Client: My target is a beta/gamma crystallin "Greek key" domain-containing protein from Euteleostomi, possibly just one domain of it. Where is the binder meant to sit?

Target: MESVQASGTQCKIQLYEKADFGGQAFESTEDCPSVLERFRTREVHSCKVLEGVWVFYEHPNLRSRQYLLEKGEYHKPVDWGAVSSTVQSFRHLAE

Starting binder, a 78-residue minibinder: GNPFNHPVVDLFIAEEEDGIQFDVTFRDENGKLVLEWFEVPVEDAEKIFDKFKFKDEEQRERAMKRLREAIEEVRRRQ

Consultant: On a strand surface formed by target Val53, Val55, Tyr57, Gln66, Leu68, Arg91 and Leu93, bordered by loop residues Asn61, Leu62, Arg63, Glu70, Ala94 and Glu95. Three binder strands face it, and all edits are to the binder. The structures and outcomes are model predictions, so experiments might show something different.

Client: The first candidate has Asp10Glu, Phe12His and Glu15Asp. Asp10 salt-bridges target Arg91, touches Leu93 and hydrogen-bonds to the Ala94 backbone. Phe12 rests against target Leu62 and Arg91, and Glu15 makes a backbone hydrogen bond to target Arg63.

Consultant: It ranks worse than the start. Glu10 keeps its partners and Asp15 adds a salt bridge to target Arg63, but His12 loses target Leu62. A smaller, more polar ring may cover that leucine poorly.

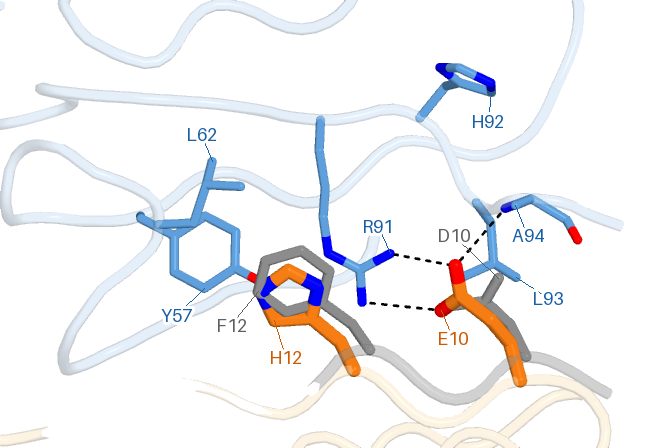
Asp10Glu and Phe12His near target Leu62, Arg91 and Leu93, with old side chains gray, new ones orange and target residues blue. In every panel, a dashed line is a polar contact in that particular model; the discussion ignores those that don't recur across predictions.

Client: What about Val9Leu, Asp23Glu and Leu33Val? Val9 grazes target Glu95, Asp23 hydrogen-bonds to target Tyr57 and Gln66, and Leu33 lies against target Val53 and Leu68.

Consultant: Predicted affinity is far lower, and the binder cannot be placed reliably. Glu23 might overshoot its partners while Val33 falls short of the nonpolar patch.

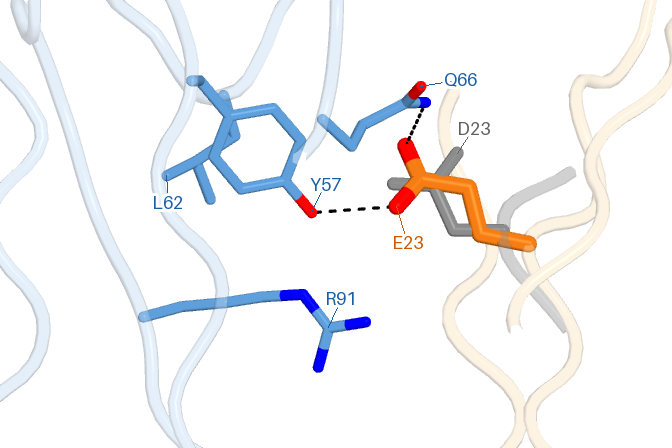
Asp23Glu beside target Tyr57 and Gln66.

Client: And Asp10Ile, Glu15Asp and Glu16Ala? Asp10 and Glu16 salt-bridge target Arg91 and Arg63 respectively, and Glu15 also bonds to that Arg63.

Consultant: These are expected to hurt badly, leaving the binding mode uncertain. Neither isoleucine nor alanine can pair with arginine's charge, which is a plausible cause.

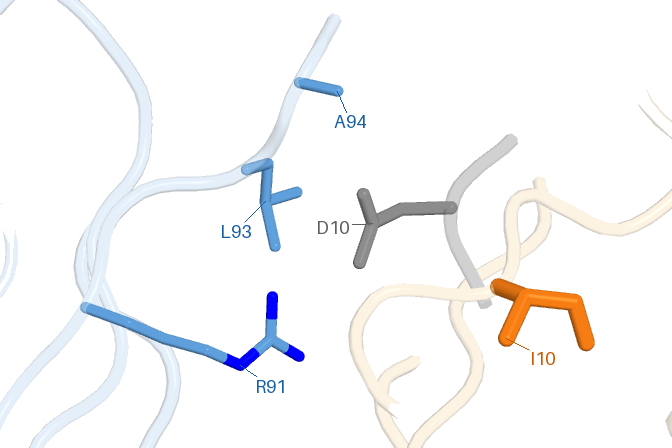
Asp10Ile laid onto the earlier pose, near target Arg91, Leu93 and Ala94.

Client: Next are Phe12Gln, Leu33Phe and Leu35His. Phe12 covers target Leu62, Leu33 meets target Val53 and Leu68, and Leu35 touches target Val55, Gln66 and Leu68.

Consultant: The modelled interface deteriorates sharply, with no dependable placement. Polar groups at 12 and 35 may suit the greasy surface poorly, and Phe33 could crowd it.

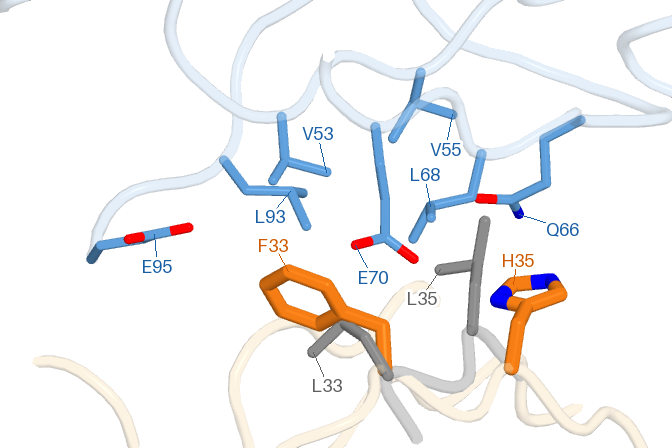
Leu33Phe and Leu35His near target Val53, Val55, Gln66 and Leu68.

Client: How do Asp10Glu, Thr25Val and Leu35Val fare? Asp10 bonds to target Arg91 and Ala94, Thr25 touches target Leu93, and Leu35 reaches target Val55, Gln66 and Leu68.

Consultant: They rank worse. Val25 adds target Leu68, but the shorter Val35 loses target Val55. Glu10 keeps its salt bridge but drops the bond to target Ala94. Those losses may outweigh the gain.

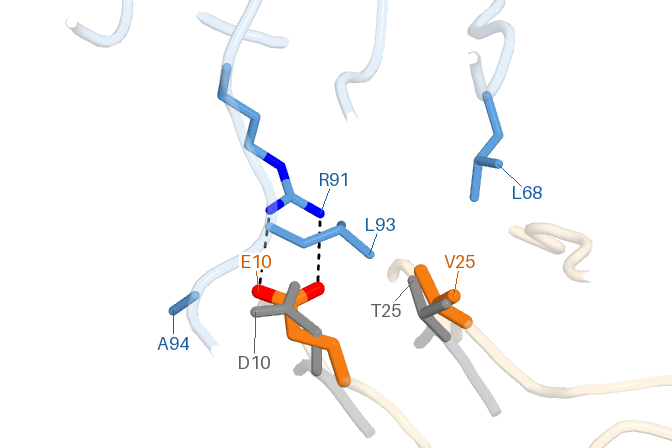
Asp10Glu and Thr25Val near target Leu68, Arg91, Leu93 and Ala94.

Client: Consider Gln21Arg, Thr25Tyr and Leu35Met. Gln21 skims target Tyr57, Leu62, Arg63, Ser64 and Gln66. Thr25 meets only target Leu93, while Leu35 covers target Val55, Gln66 and Leu68.

Consultant: This candidate ranks better and becomes the running best, carrying all three edits forward. Tyr25 spreads over target Val55, Leu68 and Leu93 and hydrogen-bonds to target Gln66 and Arg91. Met35 retains only target Gln66, and Arg21 has no lasting partner. Binder Asp23 loses target Tyr57, and binder Trp37 loses target Gln66. Tyrosine plausibly compensates, since its ring suits the nonpolar center and its hydroxyl the polar neighbors, but its effect isn't isolated.

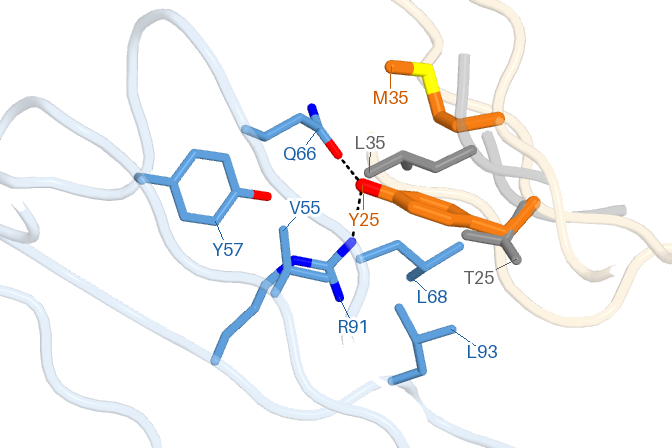
Thr25Tyr and Leu35Met among target Val55, Gln66, Leu68, Arg91 and Leu93.

Client: From there, what of Asp10Glu, Asp18Asn and Met35Leu? Asp10 pairs with target Arg91, loop residue Asp18 has no regular target contact, and Met35 touches target Gln66.

Consultant: Predicted affinity drops steeply, and no trustworthy arrangement emerges. Glu10 and Leu35 both appear in earlier docked designs, so the contacts don't explain a drop this large.

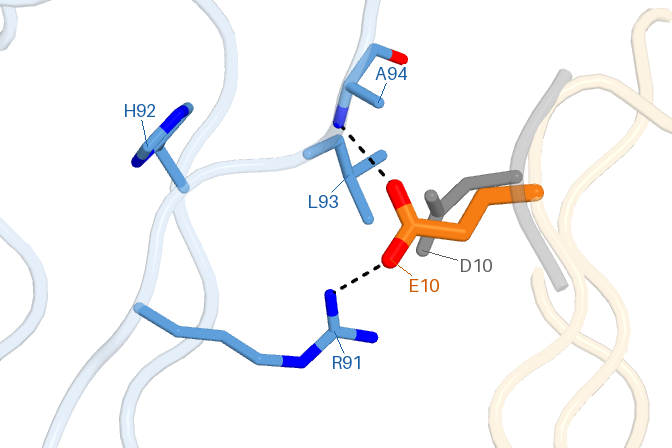
Asp10Glu near target Arg91, Leu93 and Ala94.

Client: Then Ala14Leu, Glu16Gln and Leu33Tyr? Ala14 brushes target Arg63, Glu16 salt-bridges it, and Leu33 now touches target Val53, Leu68 and Glu70.

Consultant: They rank far worse, with the binder's position unresolved. Gln16 gives up a charge pair, and an aromatic ring may be too bulky at 33.

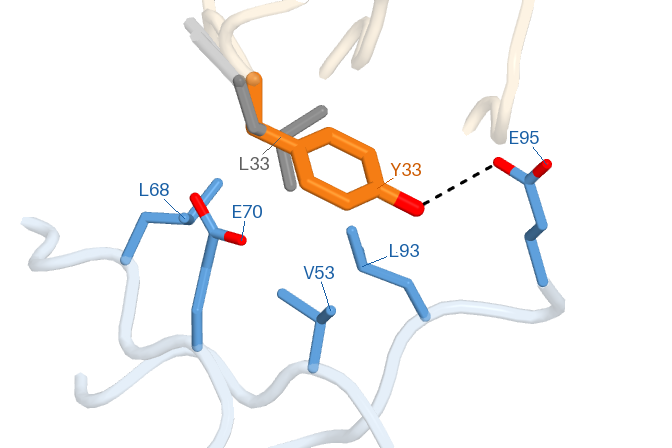
Leu33Tyr near target Val53, Leu68 and Glu70.

Client: What happens with Asp10Ser, Asp23His and Tyr25Val? The aspartates bond to target Arg91 and Gln66 respectively, and Tyr25 spans the nonpolar center.

Consultant: The modelled interface deteriorates severely, and the docking is unreliable. Serine lacks the charge for target Arg91, and valine lacks tyrosine's reach and hydroxyl. Either could contribute.

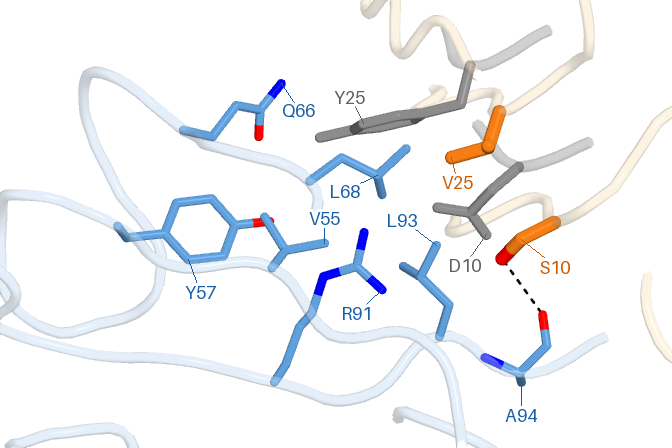
Tyr25Val and Asp10Ser near target Val55, Gln66, Leu68, Arg91 and Leu93.

Client: And Phe12Leu, Arg27Ala and Leu33Lys? Phe12 leans on target Leu62 and Arg91, Arg27 salt-bridges target Glu70 and Glu95, and Leu33 covers target Val53 and Leu68.

Consultant: Expect them to hurt greatly, as no convincing complex forms. Ala27 cannot make those salt bridges, and Lys33 would bring a charge to a largely nonpolar patch, both likely costs.

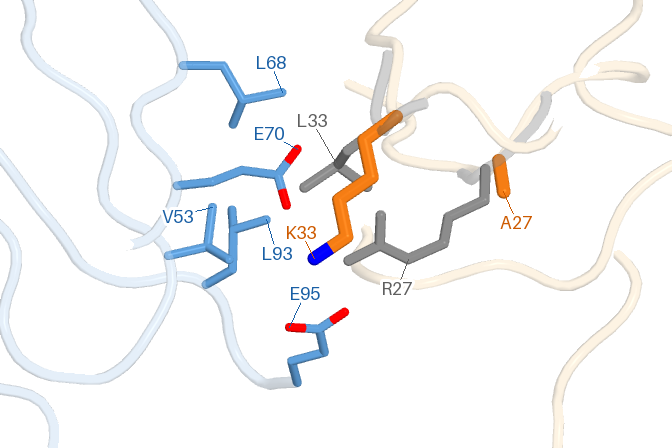
Leu33Lys and Arg27Ala laid onto the earlier pose, near target Val53, Leu68, Glu70 and Glu95.

Client: Suppose we take Phe12Ile, Tyr25Met and Arg27Lys. The rings cover target Leu62 and the central leucines respectively, and Arg27 pairs with target Glu70 and Glu95.

Consultant: That ranks far worse, with no settled orientation. Greasiness and charge are broadly preserved, so ring shape, tyrosine's hydroxyl or arginine's broad tip may matter.

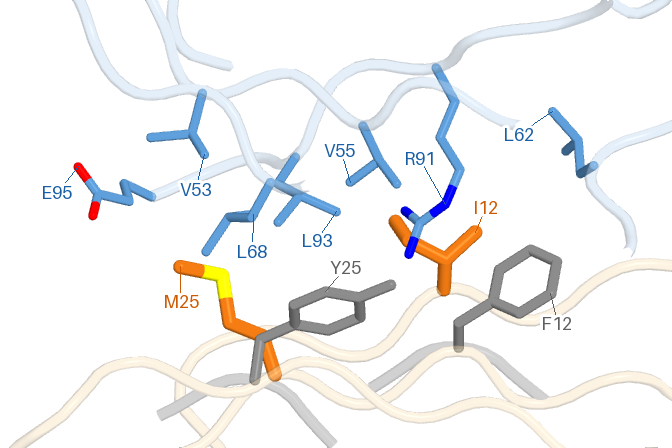
Tyr25Met and Phe12Ile near target Val55, Leu62, Leu68, Arg91 and Leu93.

Client: How about Asp10Ser, Glu15Tyr and Arg27Leu? Asp10 pairs with target Arg91, Glu15 has its backbone bond to target Arg63, and Arg27 pairs with target Glu70 and Glu95.

Consultant: Predicted affinity is much lower and the placement doubtful. Removing complementary charges at both 10 and 27 is a likely reason.

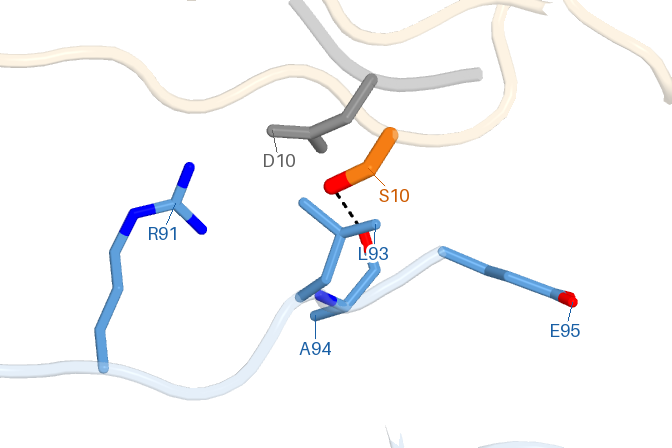
Asp10Ser near target Arg91, Leu93 and Ala94.

Client: Next come Val9Lys, Phe12Val and Ala14Phe. Val9 now rests against target Glu95, Phe12 against target Leu62 and Arg91, and Ala14 lightly meets target Arg63.

Consultant: The candidate ranks far worse, without a credible bound structure. Valine may be too small to replace the ring at 12, though the other edits could share the blame.

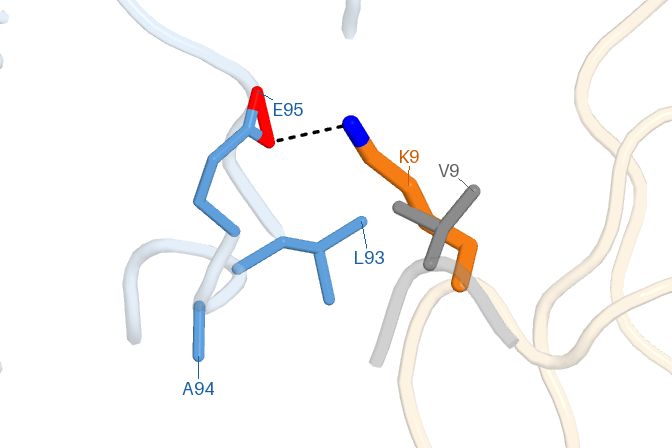
Val9Lys near target Leu93, Ala94 and Glu95.

Client: What about Glu15Ile, Asp23Pro and Arg27Pro? The old residues bond to target Arg63, target Gln66, and target Glu70 and Glu95, respectively.

Consultant: The modelled interface deteriorates drastically, and its geometry is uncertain. Proline lacks a backbone NH, so two in the binder's second strand probably disrupt the sheet, besides removing polar side chains.

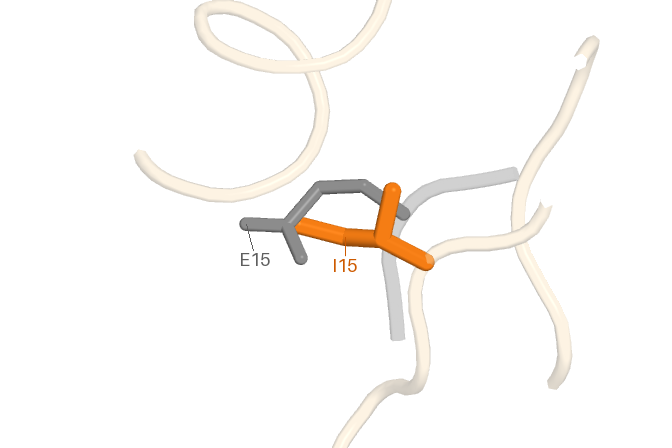
Glu15Ile laid onto the earlier pose, with no target residue near enough to draw.

Client: And Val9Arg, Ala14Lys and Glu15Asp? Val9 touches target Glu95, Ala14 grazes target Arg63, and Glu15 makes a backbone bond to that arginine.

Consultant: Predicted affinity is higher, so all three enter the running best. Arg9 lies against target Leu93 and hydrogen-bonds to the target Ala94 backbone. Lys14 bonds to the target Leu62 backbone, despite sitting near positive Arg63, while Asp15 has no persistent contact. Long side chains reaching backbone oxygens at both ends of the site may explain the gain, though the credit is shared.

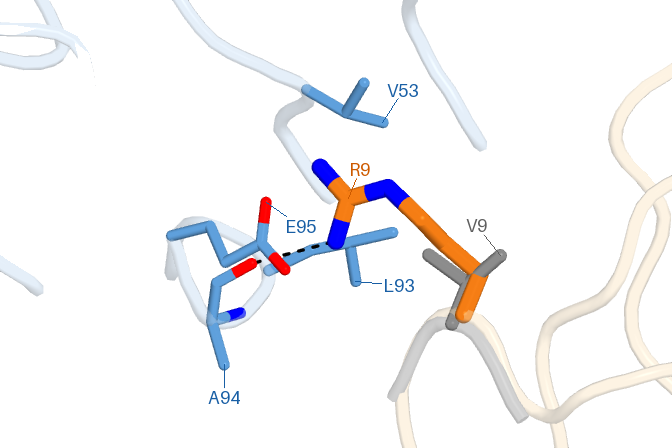
Val9Arg near target Leu93, Ala94 and Glu95.

Client: From that design, what of Asp10Asn, Glu16Asp and Asp23Ser? Asp10 salt-bridges target Arg91, Glu16 now only brushes target Arg63, and Asp23 bonds to target Gln66.

Consultant: They are expected to hurt. Ser23 keeps its bond and Asp16 stays marginal, but Asn10 offers target Arg91 only a hydrogen bond. Binder Lys14 loses target Leu62, although it and binder Asp15 gain contacts with target Arg63. The lost charge pair and backbone bond may be the cost.

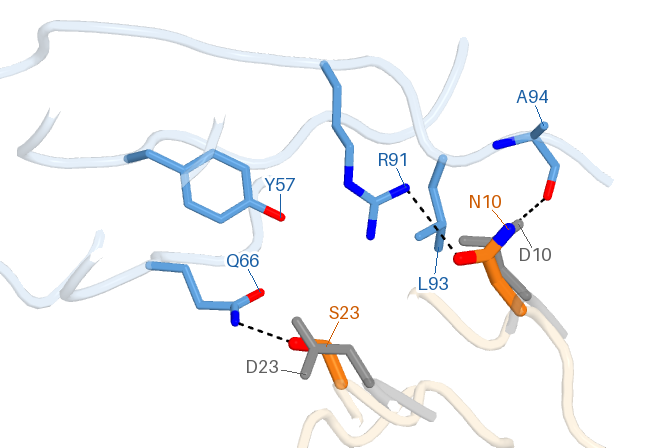
Asp10Asn and Asp23Ser near target Tyr57, Gln66, Arg91 and Ala94.

Client: How do Phe12Glu, Lys14Tyr and Tyr25Gln do? Phe12 and Lys14 both engage target Leu62, and Tyr25 covers target Val55, Leu68, Arg91 and Leu93.

Consultant: They rank far worse, and the binder finds no reliable seat. Replacing the rings at 12 and 25 with polar chains probably leaves the nonpolar surface poorly covered.

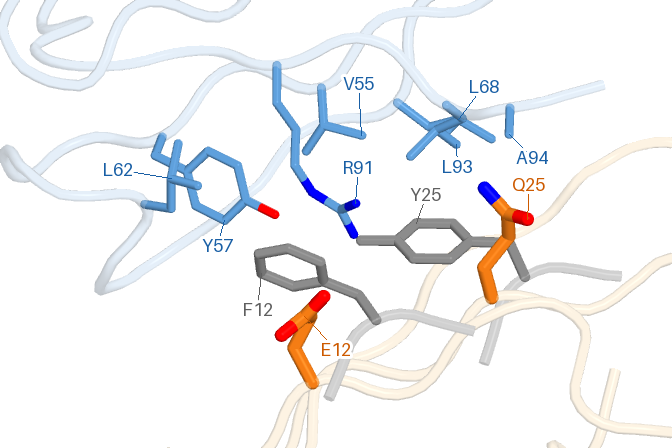
Tyr25Gln and Phe12Glu near target Val55, Leu62, Leu68, Arg91 and Leu93.

Client: And Asp10Glu, Glu16Arg and Arg21Lys? Asp10 holds target Arg91, Leu93 and Ala94, Glu16 skims target Arg63, and Arg21 has no stable partner.

Consultant: Predicted affinity is far lower, and the binder shifts. Glu10 touches target Leu68 and Leu93 but loses Arg91 and Ala94. Arg16 makes no lasting contact, and Lys21 sits near the like charge of target Arg65. Binder Arg9 swaps its partners for target Glu70, while binder Phe12 leaves target Leu62 for Val55 and Gln66. Added positive charge facing the target's arginines may encourage the slide.

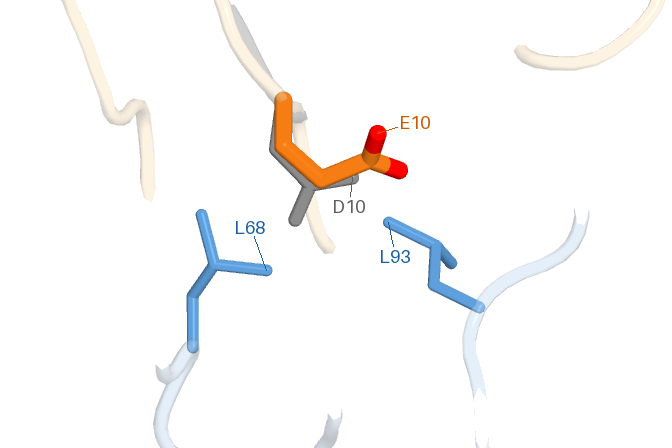
Asp10Glu near target Leu68 and Leu93, with the old binder laid onto the new pose.

Client: Which design is best overall?

Consultant: The one combining Gln21Arg, Thr25Tyr and Leu35Met with Val9Arg, Ala14Lys and Glu15Asp. It ranks far better than the start, with a confidently predicted interface.

Final binder: GNPFNHPVRDLFIKDEEDGIRFDVYFRDENGKLVMEWFEVPVEDAEKIFDKFKFKDEEQRERAMKRLREAIEEVRRRQ

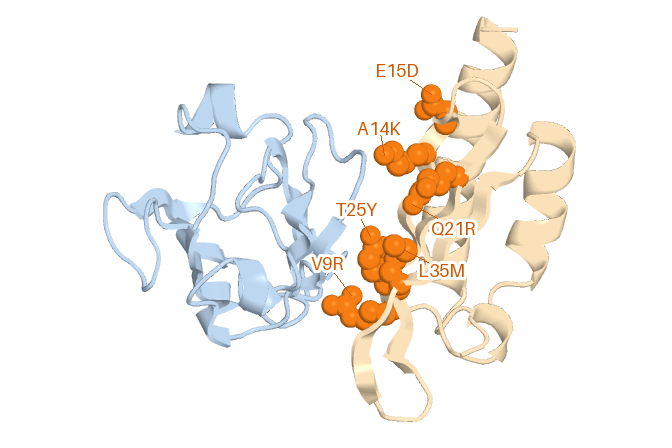
The whole final complex, with the target pale blue, the binder pale orange and side chains that differ from the start as orange spheres.

Client: So what does this target want?

Consultant: The predictions favor aromatic and aliphatic cover edged by polar bonds. Binder Tyr25 covers target Val55, Leu68 and Leu93 while bonding to Gln66 and Arg91. Binder Phe12 covers target Leu62, and binder Leu33 fits target Val53 and Leu68. Binder Asp10 supplies a short acid for target Arg91, and binder Asp23 and Met35 meet target Gln66. At the rim, the predictions favor long basic side chains: binder Arg9 and Lys14 reach the target backbone, while binder Arg27 and Lys55 pair with target Glu70 and Glu95 respectively.

They disfavor losing either ring, lengthening or neutralizing Asp10, resizing or charging Leu33, replacing Arg27 and putting proline in the strands. Since every candidate changes several residues, these preferences are inferences from combinations.